The target is a PadR N-terminal domain-containing transcription regulator, with this sequence: MKISKELLKGSTSILLLSQLARGDLYGYELVKEIEKRSEGVFALKEGTLYPLLHALEAEQWVESYWSEQQGRKRKYYRITERGLKGLQEKKQEWQAYKVAVERVVGEGWA

The starting design is a 79-residue minibinder: SPLTADEIIDIIEREIRRMEREGSSNKAIAEFAASLIEQVSKVNEEDRDDEDAWDIIGAAYLFFLKFSYLYEAEEAANQ

In silico complex, binder last:
Amino acid sequence: MKISKELLKGSTSILLLSQLARGDLYGYELVKEIEKRSEGVFALKEGTLYPLLHALEAEQWVESYWSEQQGRKRKYYRITERGLKGLQEKKQEWQAYKVAVERVVGEGWA
Amino acid sequence: SPLTADEIIDIIEREIRRMEREGSSNKAIAEFAASLIEQVSKVNEEDRDDEDAWDIIGAAYLFFLKFSYLYEAEEAANQ
């Protein structure tokens, strides 16, 4: 199933923040967990992932740090307290959007 | 033996710092980072489970976005 670029863009920050709320992850893990949990609907590309992580970091919703495990240094991302608050707000906005769309379109029993 | 992702990222960072010391423009550095993204992404097209490729691309994107922003700021200041 393909999701429009505009709809994907509006939802991707919620996906990233919600996974980081579960624990710190590096880029590959973040993409794979989202893909797994969405059953393949959200298969984020590098060109989507990293600009968005950069934007979230600039907004101080996410921070990053280097961690070395088994001789391998990787850049991990962590949601901040500000990011957790932003995630709640984005979830509320998404719910309001979803409700509004359903009221105009109708529930999808067709 | 092949280089690790960490070693490759260190090489990229050193090259960018060399370019800065030698007076390369922010645009030229952004273009260098963009070329790295393109080259590594070709490896990643068939097998998206290559964690090293993801790490390298992530680092290159950070450099690309930084120097693209600096170049755009220079262009705005010259308007």

The site combines a helical patch of the target, including Tyr28, Val31, Glu46, Tyr50, Pro51 and His54, with a basic strand running from Arg72 to Lys75. The binder meets it mostly through helix 3, which lays Trp54, Ile57, Tyr61 and Leu65 against the helical patch and offers Glu51, Asp52 and Asp55 to the strand's arginines. Helix 1 and the loop before helix 3 add further contacts. All structures and binding effects here are computed, and none is measured.

Each mutant is compared with the parent sequence, meaning the best design up to that point.

## Mutant 1: E51D

Shortening Glu51 in the binder's helix 3 to aspartate is predicted to be deleterious. The glutamate hydrogen bonds to target Tyr26, rests against Tyr28 and forms a salt bridge with Arg74. Aspartate keeps the charge with one methylene less, so reach may be the problem, but the mutant cannot be placed on the target reliably enough to tell. The starting design remains the parent sequence.

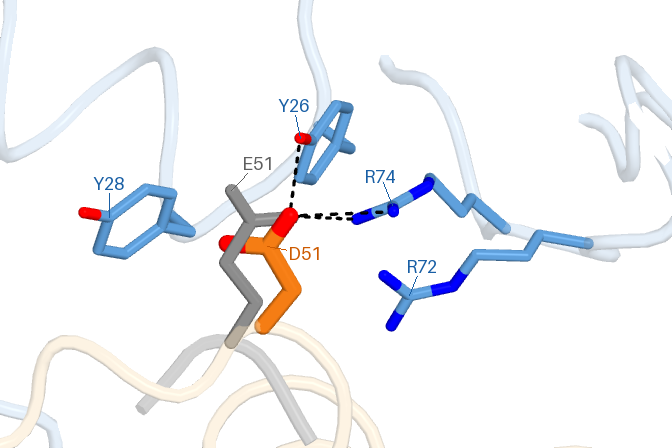
E51D near target Tyr26, Tyr28, Arg72 and Arg74, with the old side chain in gray, the new one in orange and target residues in blue. Here and below, any dashes link polar atoms that lie close in one sampled model; a bond that most other predictions lack is treated as absent in the text.

## Mutant 2: Y61H

Histidine in place of Tyr61, further along helix 3, is predicted to be neutral. The tyrosine covers target Glu46, Gly47, Tyr50 and Pro51, whereas the smaller ring retains only Tyr50 and Pro51. That suggests the retained packing is the more useful part. With nothing gained, Tyr61 stays.

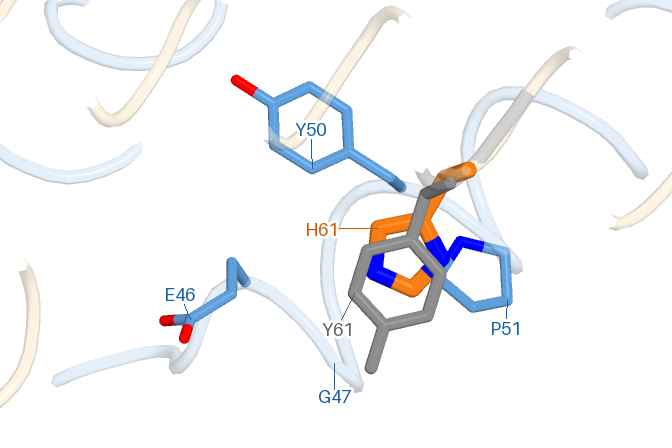
Y61H with target Glu46, Gly47, Tyr50 and Pro51.

## Mutant 3: D6S

Replacing Asp6 in helix 1 with serine is computed to be favorable. Both side chains hydrogen bond to the backbone of target Lys73, and only the aspartate also packs against that residue, so no added contact explains the gain. One possibility is that a small neutral hydroxyl makes the bond at a lower desolvation cost than a carboxylate. D6S enters the parent sequence.

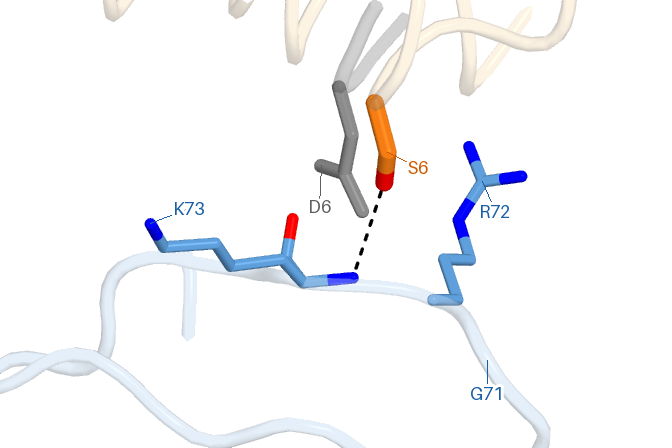
D6S beside target Gly71, Arg72 and Lys73.

## Mutant 4: L62H

The mutant with histidine for Leu62 in helix 3 is superior by the score. Either residue only grazes target Lys75. Elsewhere, binder Arg48 gives up a salt bridge with target Glu35 and settles against Lys45. The contacts offer no clear explanation, though a polar, mostly uncharged ring may suit the surroundings of a lysine better than leucine does. L62H is carried forward.

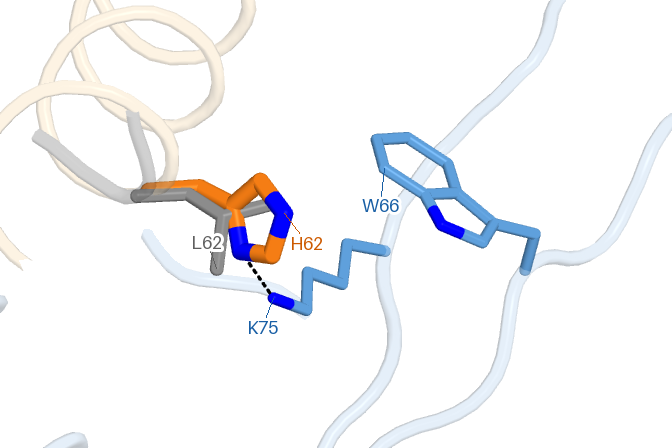
L62H with target Trp66 and Lys75.

## Mutant 5: H62K

Changing the new His62 to lysine is computed to be unfavorable. The longer side chain reaches target His54, but it also brings a positive charge close to target Lys75, and binder Ser6 loses its hydrogen bond to the target's Lys73 backbone. Repulsion from the basic strand plausibly outweighs the added packing. His62 is kept.

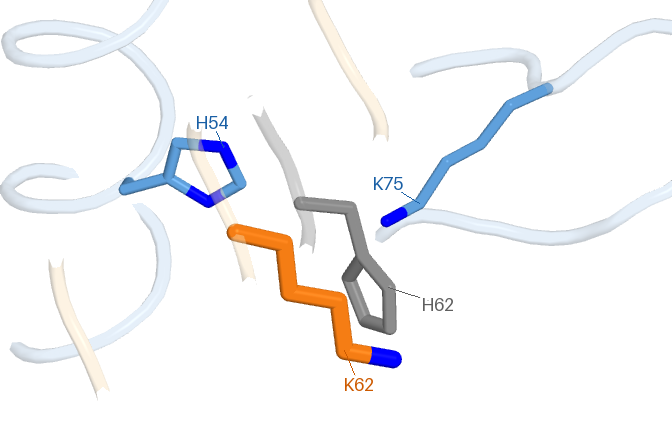
H62K with target His54 and Lys75.

## Mutant 6: Y69D

Aspartate for Tyr69, late in helix 3, is predicted to be beneficial. The tyrosine has no lasting contact with the target, while the aspartate hydrogen bonds to target His54, whose imidazole is a natural partner for a carboxylate.

Other contacts shift too. Binder Ser41 gains a hydrogen bond to target Glu46, and binder Arg48 leaves target Lys45 to pair with Glu35 and lie against Ala43. Binder Trp54 loses its packing with target Lys45 and Leu49. The bond to His54 is the simplest explanation for the gain, although these shifts may contribute. Y69D joins D6S and L62H in the parent sequence.

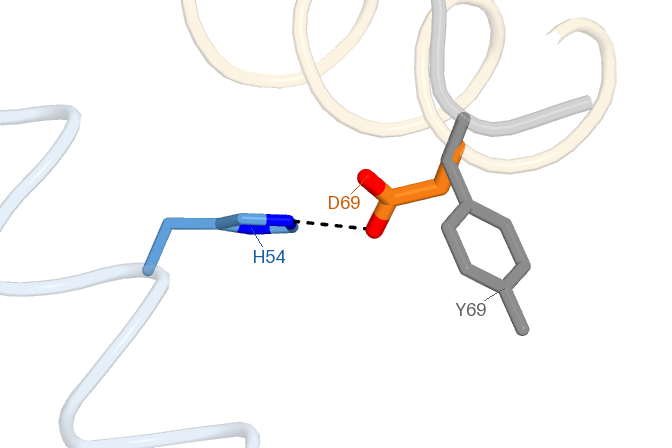
Y69D next to target His54.

## Mutant 7: D10E

Lengthening Asp10 in helix 1 to glutamate leaves the score about level. The aspartate forms a salt bridge with target Lys73, and the glutamate finds no consistent partner. The bridge therefore seems to be worth little, as is common for ion pairs that compete with water. Asp10 stays.

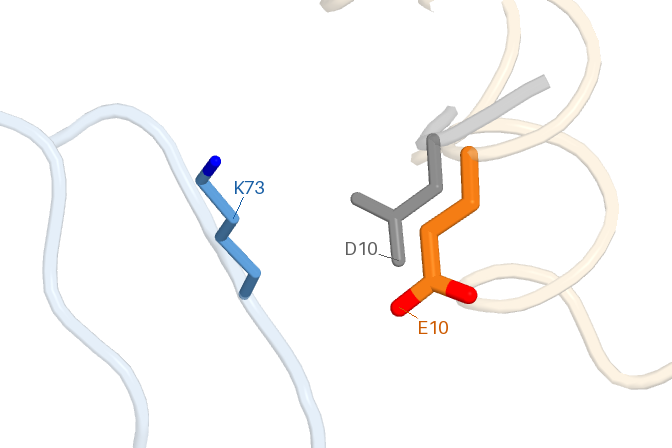
D10E beside target Lys73.

## Mutant 8: E51D

Made in the current parent sequence, the E51D substitution is again inferior by the score. This time the contacts can be read: Asp51 keeps the interactions with target Tyr26, Tyr28 and Arg74, and even adds a salt bridge to Arg72. Binder Trp54 gains a backbone hydrogen bond to target Tyr50, but binder Ser41 lets go of target Glu46, and binder Arg48 of target Glu35 and Ala43.

The local contacts alone do not account for the result. The shorter side chain may reach its partners only by drawing the binder into a less favorable position. Glu51 is retained.

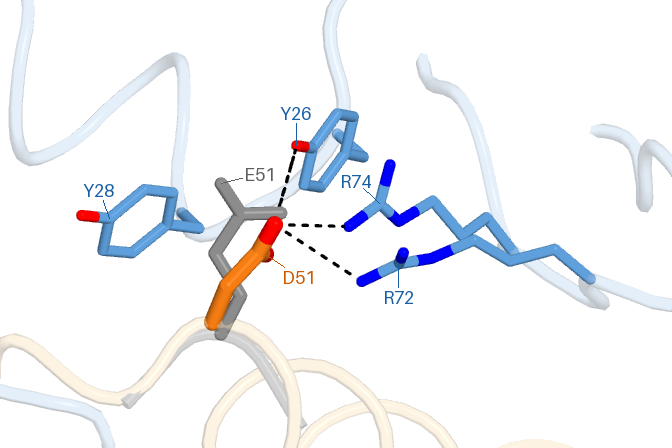
E51D among target Tyr26, Tyr28, Arg72 and Arg74.

## Mutant 9: W54V

Valine in place of Trp54 in helix 3 is predicted to be strongly deleterious. The indole spans target Tyr28, Val31, Glu46 and Tyr50. Valine still touches Tyr28 and Glu46 and makes a backbone hydrogen bond to Tyr50, but it no longer packs against Val31 or Tyr50. Binder Arg48 also moves from target Glu35 and Ala43 to a salt bridge with Glu46, which loses its bond to binder Ser41.

A small branched side chain probably leaves much of this broad hydrophobic surface uncovered. The parent sequence keeps Trp54.

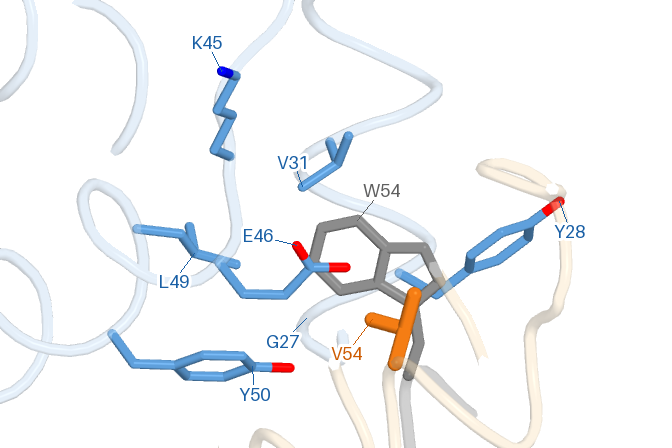
W54V with target residues including Tyr28, Val31, Glu46 and Tyr50.

## Mutant 10: D52P

Proline at Asp52 is predicted to be neutral. The salt bridge to target Arg72 disappears, and the proline makes no stable contact in its place. Binder Asp55 also pairs with that arginine, which may make Asp52 dispensable. The position lies in the first turn of helix 3, where proline is generally easier to accommodate than in the middle of a helix. The substitution is not adopted.

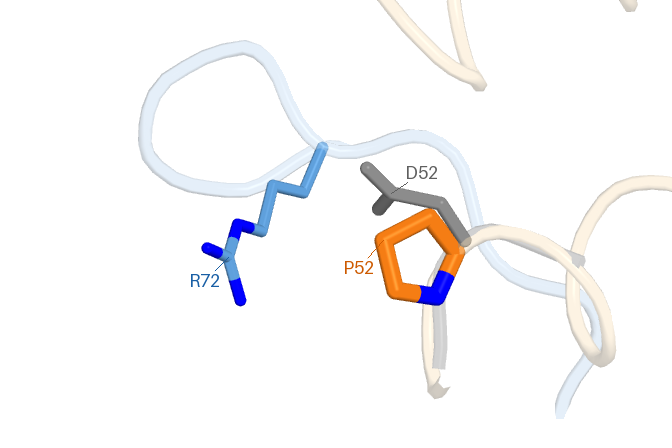
D52P near target Arg72.

## Mutant 11: R48L

Substituting leucine for Arg48, in the loop before helix 3, is computed to be favorable. The arginine pairs with target Glu35, lies against Ala43 and hydrogen bonds to the Leu44 backbone, while the leucine has no persistent target contact. The links from binder Ser41 to target Glu46 and from binder Asp49 to target Lys32 also go.

In exchange, binder Asp50 packs against target Tyr28, and binder Trp54 extends its packing to target Gly27 and Lys45. The benefit appears indirect: releasing the loop's polar contacts may let helix 3 seat better. R48L becomes part of the parent sequence.

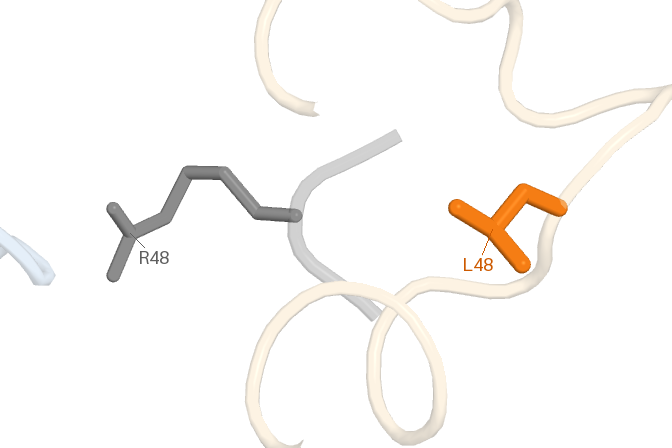
R48L with the old binder laid onto the new pose and no target residue near enough to draw.

## Mutant 12: G58N

The mutant with asparagine for Gly58 in helix 3 is far inferior by the score. Glycine just brushes target Tyr50. Asparagine packs against Tyr50 and Lys75 and hydrogen bonds to Tyr77, and binder Ile57 now meets target Tyr50 as well. Extra contacts need not mean a better fit. A likely reading is that the helix passes so close to the target here that a side chain acts as a wedge. Gly58 stays.

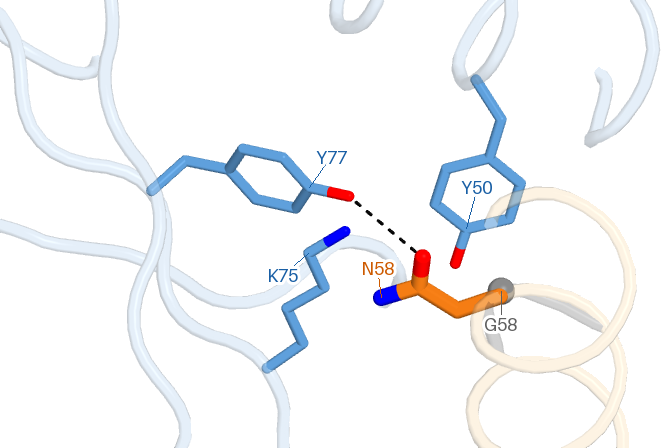
G58N with target Tyr50, Lys75 and Tyr77.

## Mutant 13: E51P

Putting proline at Glu51 is computed to be unfavorable. It preserves packing against target Tyr28 but loses the contacts with Tyr26 and the salt bridge to Arg74. Binder Asp49 takes over from Asp50 against target Tyr28 and pairs again with Lys32, while binder Trp54 loses its contact with target Gly27 and a hydrogen bond to Glu46. The missing carboxylate is a likely cause, perhaps compounded by this rearrangement. The parent sequence is unchanged.

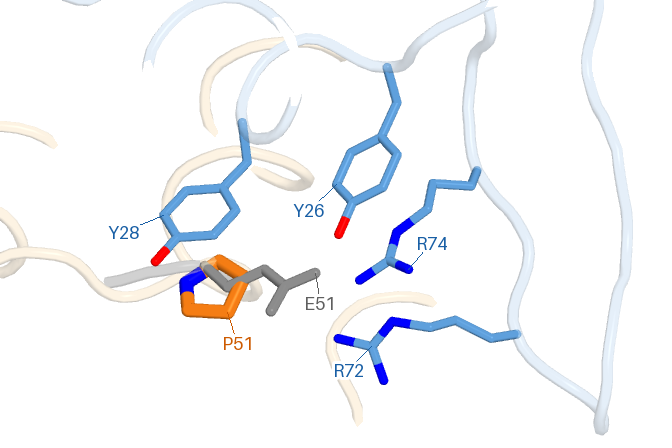
E51P with target Tyr26, Tyr28, Arg72 and Arg74.

## Mutant 14: D10S

Serine for Asp10 in helix 1 is predicted to be neutral. It gives up the salt bridge with target Lys73, and binder Ser6 loses its hydrogen bond to that lysine's backbone. Together with D10E, this suggests that position 10 is tolerant and its ion pair optional. Asp10 remains in place.

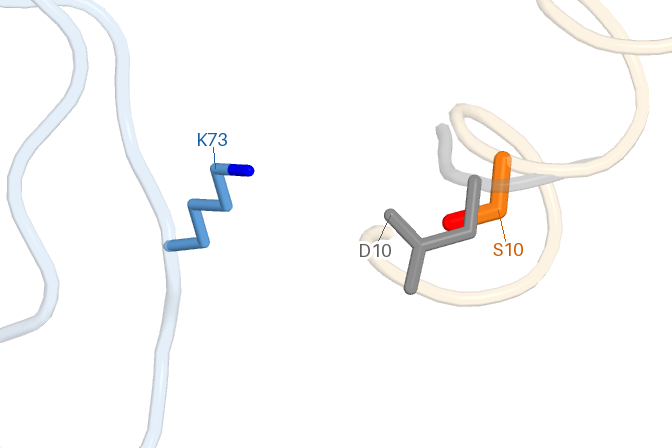
D10S next to target Lys73.

## Mutant 15: G58I

Isoleucine at Gly58 is predicted to be strongly deleterious. Glycine sits lightly against target Tyr50, but the mutant yields no dependable bound arrangement, so its contacts cannot be compared. A bulky, beta-branched residue would be expected to fit poorly if space is as limited as G58N implies. The substitution is dropped.

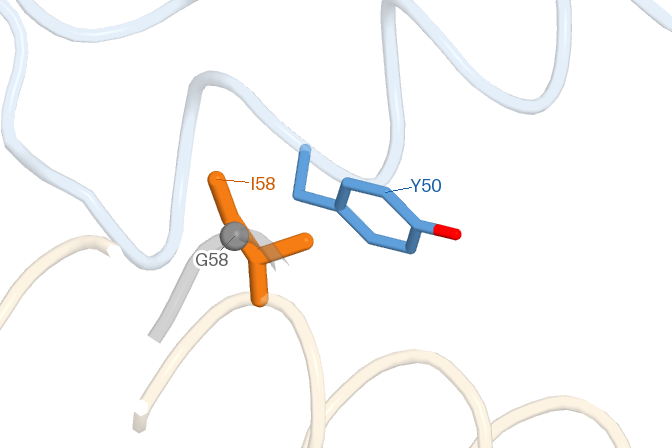
G58I beside target Tyr50.

## Mutant 16: G58D

Changing Gly58 to aspartate is computed to be highly unfavorable. Like asparagine, it presses against target Tyr50 and Lys75 and hydrogen bonds to Tyr77. Meanwhile, binder Trp54 loses its backbone hydrogen bond to target Tyr50, which hints that the helix is pushed out of place. Even a charge complementary to the nearby lysine does not appear to compensate, and glycine is kept.

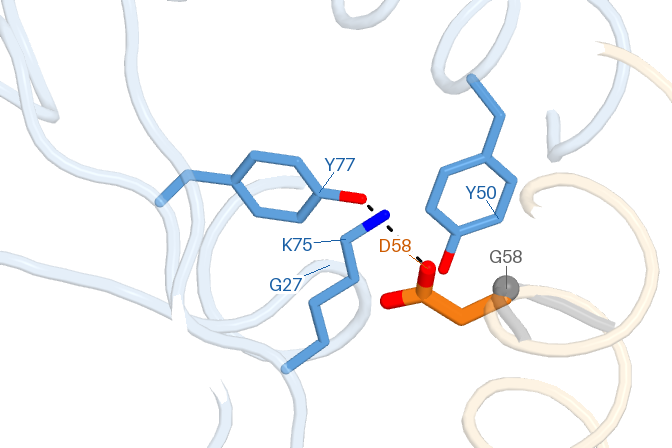
G58D with target Gly27, Tyr50, Lys75 and Tyr77.

## Mutant 17: G58M

With methionine at Gly58, the mutant is far inferior by the score. The flexible side chain reaches target Tyr50, Trp66 and Lys75, and binder Asp50 gains a hydrogen bond to target Tyr28 and a salt bridge with Lys32. However, the backbone bond from binder Trp54 to target Tyr50 is lost again. Polar, charged, branched and flexible replacements all fare badly, which points to size as the shared problem. The parent sequence retains Gly58.

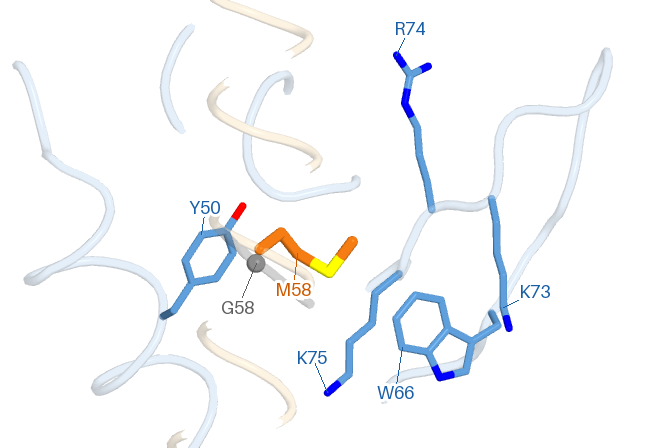
G58M with target Tyr50, Trp66, Lys73, Arg74 and Lys75.

## Mutant 18: E51I

Isoleucine for Glu51 is predicted to be strongly deleterious. It still packs against target Tyr26 and Tyr28, but it cannot hydrogen bond to Tyr26 or pair with Arg74. Binder Asp50 comes off target Tyr28, and binder Trp54 loses its hydrogen bond to target Glu46. New links from binder Asn44 to target Glu46 and from binder Asp49 to target Lys32 do not make up the difference. Hydrophobic packing alone seems insufficient at this position, so Glu51 stays.

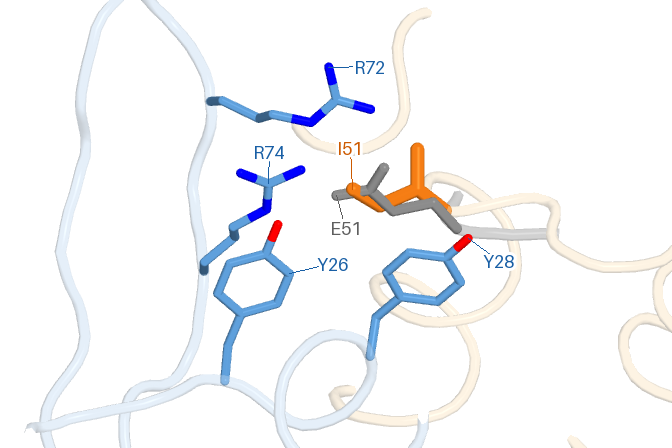
E51I among target Tyr26, Tyr28, Arg72 and Arg74.

## The final design and what the target favors

The best design carries D6S, R48L, L62H and Y69D. It is far superior to the start by the score, and its interface is predicted with confidence.

Its sequence is: SPLTASEIIDIIEREIRRMEREGSSNKAIAEFAASLIEQVSKVNEEDLDDEDAWDIIGAAYHFFLKFSDLYEAEEAANQ

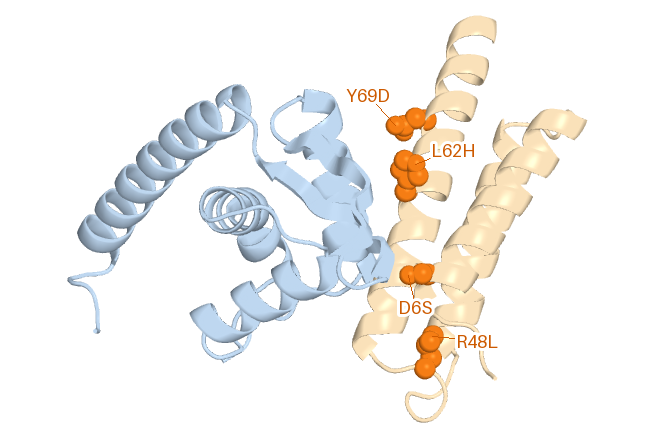
The whole final complex, with the target in pale blue, the binder in pale orange and the side chains that differ from the start as orange spheres.

The predictions favor a binder whose helix 3 lies close against the target, with a large aromatic residue at position 54 and glycine one turn later at 58. In the final model, binder Trp54 covers target Gly27, Tyr28, Val31, Lys45, Glu46, Leu49 and Tyr50. Glutamate is preferred at binder position 51, apparently because it has both the charge and the length to engage target Tyr26, Tyr28 and Arg74. Binder Asp55, Ile57 and Leu65 also sit in the interface, though no mutant tests them.

Around that core, the predictions favor modest polar side chains on the binder: serine at 6 for the backbone of target Lys73, aspartate at 69 for target His54, and histidine at 62, which hydrogen bonds to target Lys75 in the final model. At loop position 48, leucine is preferred to arginine despite having no regular partner. Position 61 accepts tyrosine or histidine, and the salt bridges from binder positions 10 and 52 appear dispensable.

For predicted binding, the things to avoid are adding a side chain at binder position 58, shrinking Trp54, shortening Glu51 or removing its charge, and placing a positive charge at 62 beside the target's basic strand.